Interviewer: The target is a DNA-binding transcriptional regulator of the ArsR family, from Pseudomonadota.

Target sequence: MESIAVVNALSALAHATRLEVFRCLVRAGEGGLAAGDLAQRLDVSPSTLSHHLAQLEHAHIVTATRQSRHIFYAVNFAQVRGLLGYLIEDCCEGAPALCGFTRITTGESCHAD

Starting minibinder: SEVEIFTELLLELFELAFKLSGISPEQADAVMSSMASKMFKLFREEKKKEGEKGNEEEDEKIEKEVIKKAKEAFKEFLKKKS

This is the structural model for those sequences.
């Protein structure tokens, strides 16, 4: 993962509301949440939420999928794993077990693509 | 505040790393410090590329406080889980 992509991801997450959005979507798992459900859980206006989701989507932290009349947002776990692997890279030298992120960050068993 | 935002960011990212990799509680302090140092190093480098004049003393102070607060918060998290 490129350093500029890591900076962009960190900058998108470095905001109180966007962290709350991210936390909610992490807890929801790969299925994510509809935008309406997110707005209710966070008690924010739809326009405020849409703004923050756009910033997270531009940084590739979340993905949007249209399902019927709803837009679902889910964490992009491949991007998140790449971000985490980049940040802990220096720890792997002294603790090979931490490099378990190598299997997770490759995502071979987690994606049916 | 900048300290609080970065502390929450570091904690969220570390909690994910902890869950996904099986980091032991004994490894937590070292990994958290490494993640924080890497994060702040990246932000310092982007400031230099943009030509921004950084206050290195203030930046180091913020980094140290973020690491301290994040380690304290995660220790409290572990106590409640035990």
């Amino acid at each position: 993962m490129e350093s500029i992509a890591v900076v962009n991801a960190l900058s998108a997450l470095a905001h109180a509301t966007r962290l709350e959005v991210f936390r909610c979507l992490v807890r929801a798992g790969e299925g994510g949440l509809a935008a309406g459900d997110l707005a209710q859980r966070l008690d924010v206006s739809p326009s405020t939420l849409s703004h923050h989701l756009a910033q997270l989507e531009h940084a590739h932290i979340v993905t949007a999928t249209r399902q019927s009349r709803h837009i679902f947002y889910a964490v992009n776990f491949a991007q998140v794993r790449g971000l985490l692997g980049y940040l802990i890279e220096d720890c792997c030298e002294g603790a090979p077990a931490l490099c378990g992120f190598t299997r997770i960050t490759t995502g071979e068993s987690c994606h049916a693509d | 505040s900048e300290v609080e935002i970065f502390t929450e960011l570091l904690l969220e990212l570390f909690e994910l790393a902890f869950k996904l990799s099986g980091i032991s509680p004994e490894q937590a302090d070292a990994v958290m410090s490494s993640m924080a140092s890497k994060m702040f190093k990246l932000f310092r480098e982007e400031k230099k590329k943009e030509g921004e004049k950084g206050n290195e003393e203030e930046d180091e102070k913020i980094e140290k406080e973020v690491i301290k607060k994040a380690k304290e918060a995660f220790k409290e998290f572990l106590k409640k889980k035990s």

All structures and binding outcomes here are computed predictions, not measurements.

The first design makes Leu9→Arg and Lys38→Arg in the binder. Leu9 rests against the target's Leu13, Ala14 and Leu19, while Lys38 lies along its Tyr86 and Leu87 and forms a salt bridge with Asp90. Would the binder hold on more firmly?

Designer: No, far less firmly, by prediction, and no reliable pose emerges. Arginine at 38 keeps the positive charge, so I suspect position 9, where a charge enters a nonpolar patch. The starting design remains the reference, our best so far.

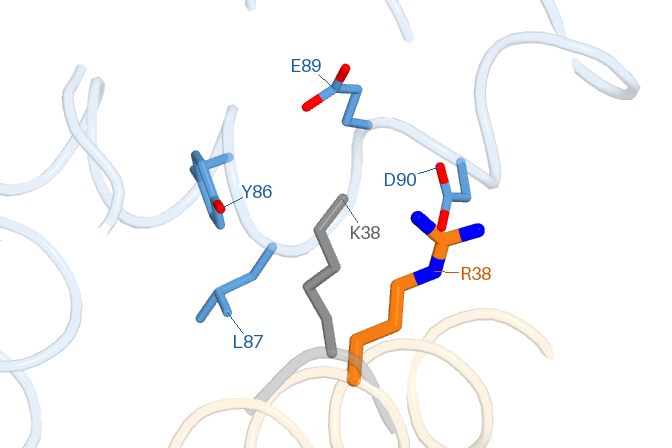
Lys38→Arg, overlaid on the earlier pose, near target Tyr86, Leu87, Glu89 and Asp90, with the old side chain gray, the new one orange and target residues blue. The close-ups each come from a single predicted structure, whose polar contacts are dashed; a bond that most other predictions lack is treated as absent in the text.

Interviewer: What would you expect from Leu9→Asn with Glu46→Lys? Glu46 touches the target's Val7.

Designer: Much weaker predicted binding, with no dependable placement. Asparagine is short and polar, so it probably cannot replace leucine's hydrophobic contacts, though the charge reversal at 46 may contribute.

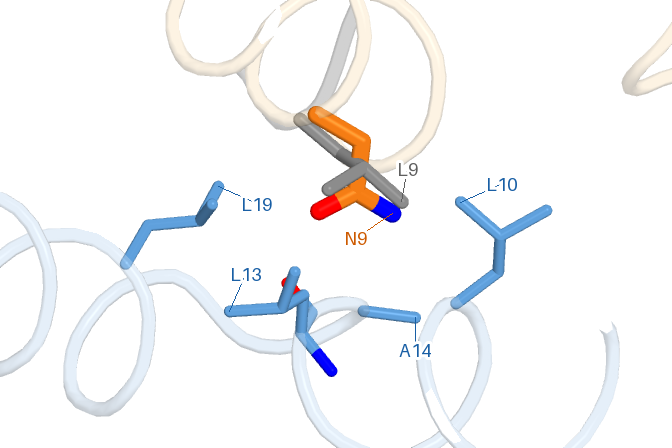
Leu9→Asn beside target Leu10, Leu13, Ala14 and Leu19.

Interviewer: Would Leu9→His with Lys38→Arg bind any differently from the reference?

Designer: Yes, far more weakly in the model, again without a trustworthy pose. Three different polar replacements now point to a need for a nonpolar side chain at 9, although each comes with a second mutation.

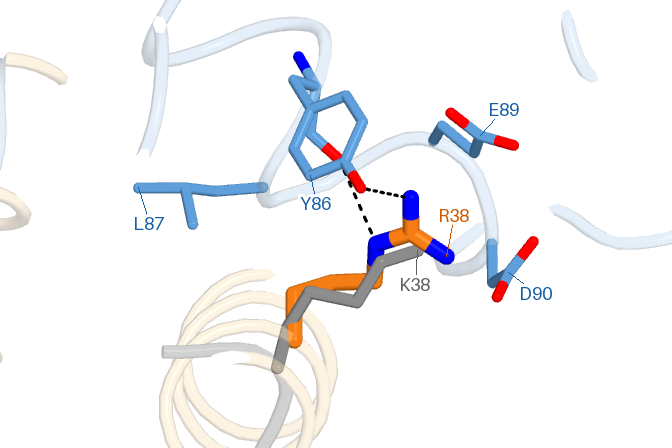
Lys38→Arg beside target Tyr86, Leu87, Glu89 and Asp90.

Interviewer: How does Leu16→Phe with Lys38→Arg change binding? Leu16 contacts the target's Phe22 and Val26.

Designer: It erodes predicted binding. Phe16 lies against the target's Phe77, Val80 and Leu84 instead, while Arg38 keeps lysine's contacts and adds a salt bridge to Glu89. The bulky ring may fit poorly, but the two effects aren't separated.

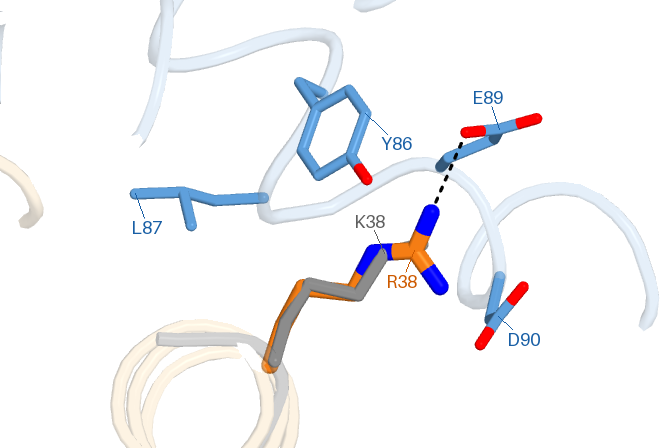
Lys38→Arg with target Tyr86, Leu87, Glu89 and Asp90.

Interviewer: Phe43 touches the target's Leu10, and Glu46 its Val7. With Phe43→Ile and Glu46→Asp, would the binder grip more firmly?

Designer: No, the predicted grip is about the same. Ile43 has no consistent target contact, while Asp46 still reaches Val7. This end of the second helix seems to tolerate smaller side chains.

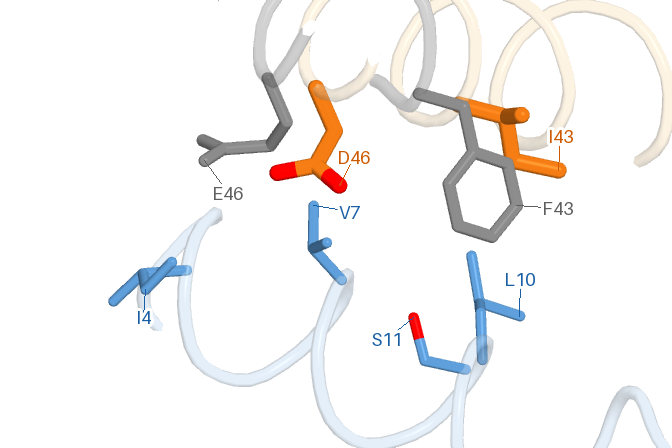
Glu46→Asp and Phe43→Ile near target Ile4, Val7, Leu10 and Ser11.

Interviewer: What should we expect from Glu8→Gln and Ser21→Ala? Glu8 forms a salt bridge with the target's Arg23, and Ser21, in a loop, touches its Phe101.

Designer: Roughly unchanged predicted binding. Gln8 only grazes the target's Leu19 and Arg23, and Ala21 still meets Phe101. The salt bridge looks dispensable, perhaps because the binder's Glu12 also pairs with Arg23.

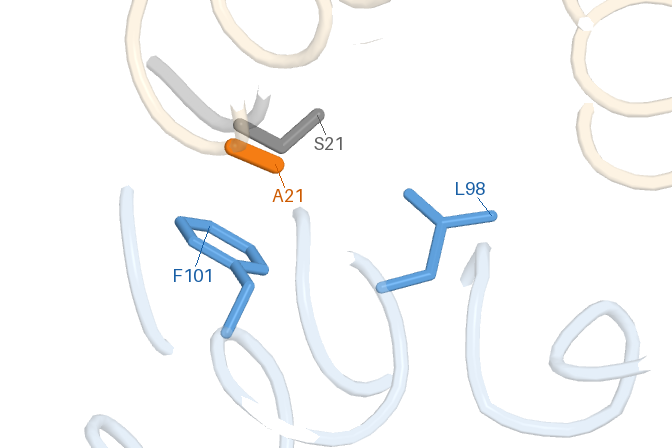
Ser21→Ala near target Leu98 and Phe101.

Interviewer: The binder's Leu13 sits against the target's Leu83 and Leu84, and Val31 against its Cys91 and Leu98. Would Leu13→Tyr with Val31→Leu make a difference?

Designer: Yes, predicted binding is far weaker, and the binder's position becomes uncertain. Tyrosine's ring and hydroxyl may not fit among those leucines, although the larger side chain at 31 could share the blame.

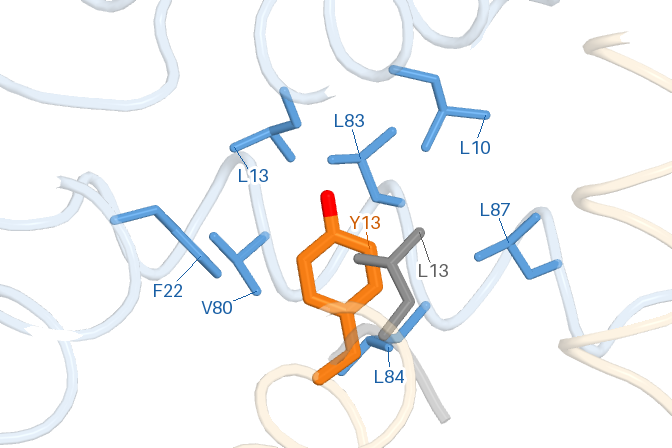
Leu13→Tyr among target Leu10, Leu13, Phe22, Val80, Leu83, Leu84 and Leu87.

Interviewer: Explain the effect of Glu12→Val and Met35→Lys. Besides its salt bridge to Arg23, Glu12 touches the target's Phe22, while Met35 covers its Leu87 and Ile88.

Designer: They sharply erode predicted binding. Val12 keeps both neighbors but loses the salt bridge. Lys35 stays on Leu87 and Ile88 and pairs with Asp90, while contacts shift elsewhere, with the binder's Leu9 losing the target's Ala14. The new ion pair probably cannot repay the lost one and the cost of placing a charge on a greasy surface.

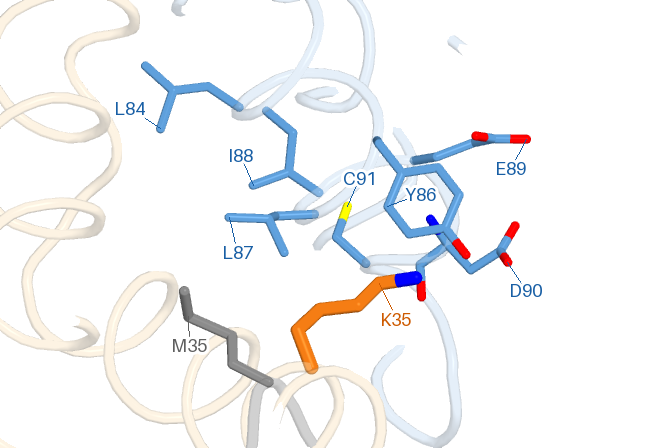
Met35→Lys near target Leu87, Ile88 and Asp90.

Interviewer: Had the binder carried Glu8→Gln and Val31→Ile, changing the residues facing the target's Arg23, Cys91 and Leu98, would it hold more firmly?

Designer: No, about as firmly, in the prediction. Gln8 again makes only glancing contact. Ile31 meets the target's Ile88 and Phe101 instead, the binder's Ile23 gains Phe101, and Glu12 loses Phe22. It looks like an even trade.

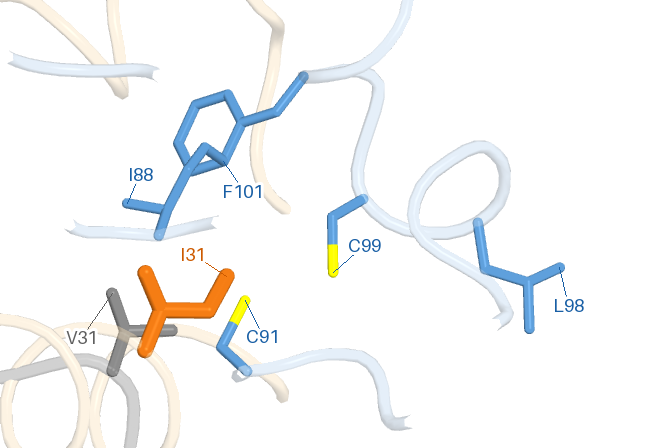
Val31→Ile near target Ile88, Cys91, Leu98 and Phe101.

Interviewer: Ile5 contacts the target's Ala14, and Gln27 brushes its Leu98. What would you expect from Ile5→Tyr with Gln27→Asn?

Designer: Weaker binding is predicted. Tyr5 touches the target's Ala16 instead, and Asn27 contacts its Cys99, hydrogen-bonding to the backbone. Tyrosine may be too large to settle beside Ala14, but either mutation could be responsible.

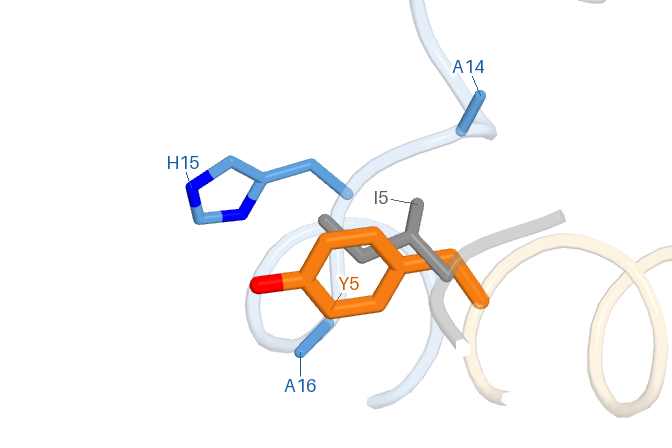
Ile5→Tyr beside target Ala14, His15 and Ala16.

Interviewer: Would Ala17→Leu with Ser82→Gln bind differently? Ala17 touches the target's Leu84, and Ser82 has no stable contact.

Designer: Yes, more strongly by prediction, so this becomes the reference and both mutations carry forward. Leu17 keeps Leu84 and also reaches the target's Ile88, Leu98 and Phe101, while Gln82 stays off the interface. Leucine probably fills a hydrophobic hollow that alanine leaves open, though it isn't tested alone.

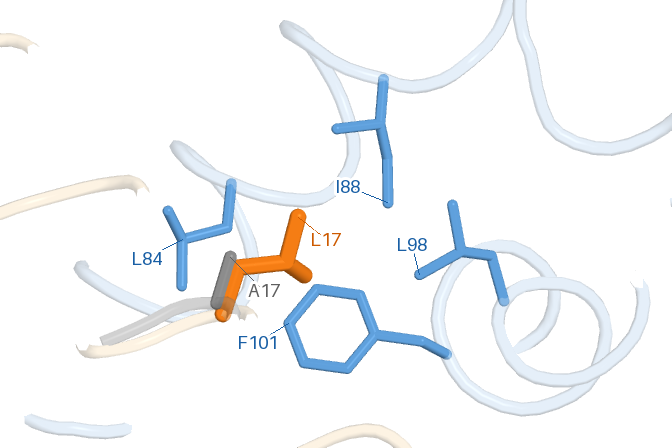
Ala17→Leu among target Leu84, Ile88, Leu98 and Phe101.

Interviewer: How do Ile5→Val and Glu15→Lys affect binding? Ile5 sits by the target's Ala14, and Glu15 makes no lasting contact.

Designer: They boost predicted binding, and both join the reference. Val5 touches the target's Ala14 and His15, while Lys15 still has no regular partner. The smaller valine may sit more snugly against that loop, or the charge reversal may help indirectly. The contacts don't settle which.

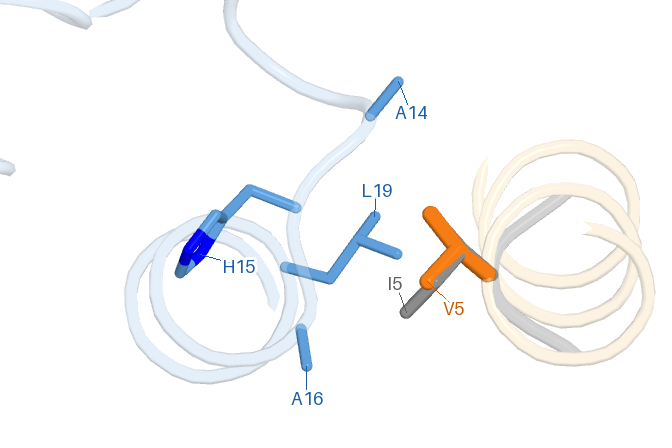
Ile5→Val near target Ala14, His15, Ala16 and Leu19.

Interviewer: Would Leu9→Asp and Leu17→Arg give a firmer hold? These leucines face the target's patches around Leu19 and Ile88, respectively.

Designer: No, the predicted hold is much weaker, with no credible pose. Both mutations put a charge against nonpolar surface, where shedding water is costly, so either might be enough.

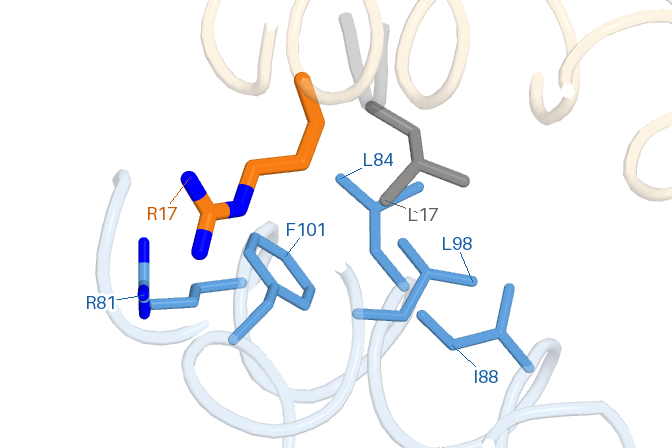
Leu17→Arg, overlaid on the earlier pose, near target Arg81, Leu84, Ile88, Leu98 and Phe101.

Interviewer: What do you expect from Glu8→Gln with Phe18→Tyr? Glu8 still pairs with the target's Arg23, and Phe18 has no persistent contact.

Designer: Little change in predicted binding. Gln8 just skims the target's Leu19, and Tyr18 remains outside the interface. Once more, the charge at 8 appears optional.

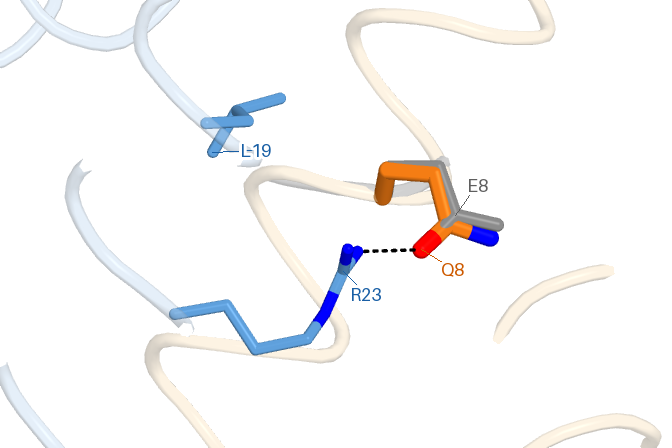
Glu8→Gln near target Leu19 and Arg23.

Interviewer: Met35 lies on the target's Leu87 and Ile88, and Leu42 on its Val6, Val7 and Tyr86. Would Met35→Phe with Leu42→Phe alter binding?

Designer: Yes, it is predicted to weaken. Both rings keep those neighbors, with Phe35 adding the target's Leu84 and Phe42 adding Leu10 and Leu87. However, the binder's Leu16 trades Leu84 for Phe22, and Lys38 loses the salt bridge it makes with Glu89 in the reference. The extra bulk may shift the helices, so more contact need not mean a better fit.

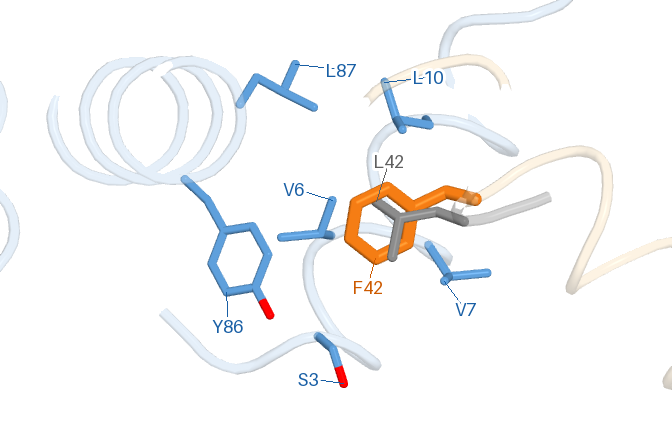
Leu42→Phe near target Val6, Val7, Leu10, Tyr86 and Leu87.

Interviewer: What do Ile23→Met and Phe43→Leu do to binding? Ile23, in the loop, touches the target's Leu98, and Phe43 its Leu10.

Designer: They leave predicted binding about where it is. Met23 keeps Leu98, and Leu43 hardly reaches Leu10. As with isoleucine earlier, the ring at 43 seems inessential.

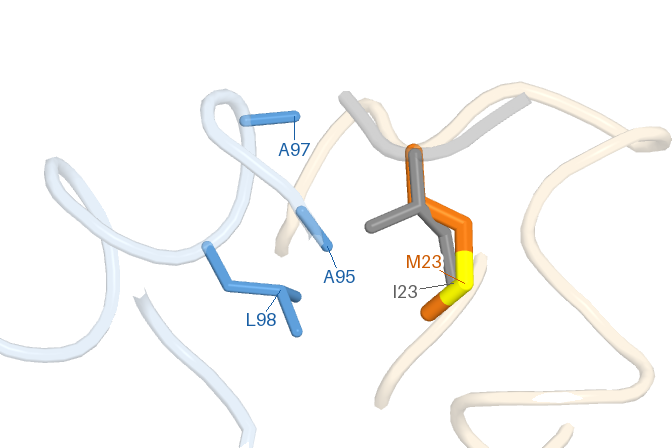
Ile23→Met near target Ala95, Ala97 and Leu98.

Interviewer: Gln27 lightly touches the target's Gly94, Ala95 and Pro96, while Ala30 has no settled contact. Would Gln27→Glu and Ala30→Tyr tighten the hold?

Designer: No, the modelled hold is much the same. Glu27 rests on the target's Ala95, and Tyr30 on its Cys91 and Gly94. These contacts may be too exposed to add much.

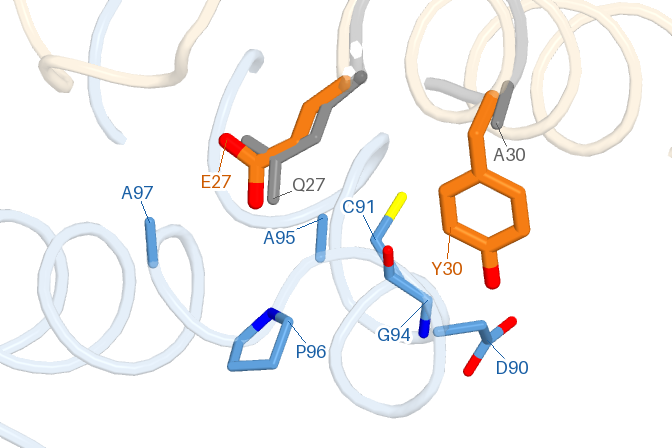
Gln27→Glu and Ala30→Tyr near target Cys91, Gly94, Ala95 and Pro96.

Interviewer: And what would you expect from Ala30→Tyr with Lys49→Ala? Neither original residue consistently touches the target.

Designer: Roughly unchanged binding in the prediction. Tyr30 again reaches the target's Cys91 and Gly94, and Ala49 stays clear. With either partner mutation, the tyrosine brings no evident gain.

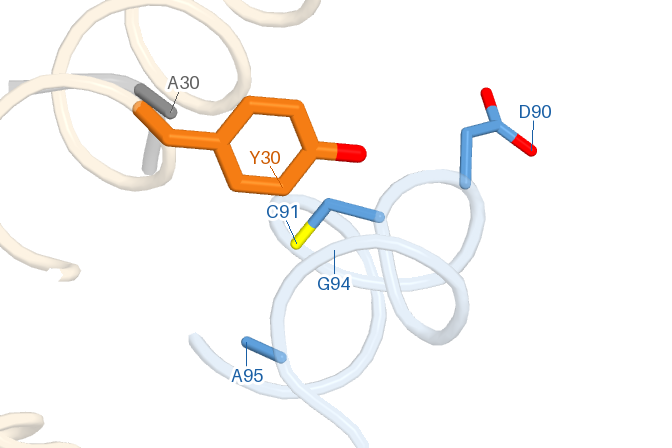
Ala30→Tyr near target Asp90, Cys91, Gly94 and Ala95.

Interviewer: Which design is best overall?

Designer: The one combining Ile5→Val, Glu15→Lys, Ala17→Leu and Ser82→Gln. It is predicted to bind better than the starting design, and its interface is modelled with confidence.

Its sequence is: SEVEVFTELLLELFKLLFKLSGISPEQADAVMSSMASKMFKLFREEKKKEGEKGNEEEDEKIEKEVIKKAKEAFKEFLKKKQ

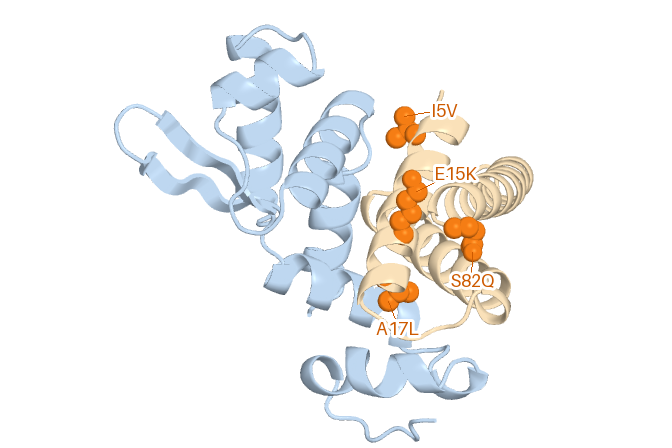
The whole final complex, with the target pale blue, the binder pale orange and side chains that differ from the start as orange spheres.

Interviewer: What does this target want from a binder?

Designer: The predictions favor a hydrophobic face of moderately sized side chains, though paired mutations make each assignment an inference. On the binder's first helix, that means Leu9 against the target's Leu13, Ala14 and Leu19, leucines at 13 and 16 against its Leu84, and Leu17 reaching into the cluster of Leu84, Ile88, Leu98 and Phe101. A compact valine suits position 5. On the second helix, Met35 covers the target's Leu87 and Ile88, Met39 its Leu10, and Leu42 its Val6, Val7 and Tyr86.

The favored design keeps charged partners alongside that face: the binder's Glu12 with the target's Arg23, and Lys38 with its Glu89 and Asp90. Binder positions 8, 21, 23, 30 and 43 look more forgiving. The predictions argue against polar residues at 9, positive charges at 17 or 35, and aromatic bulk at 5, 13, 16, 35 or 42.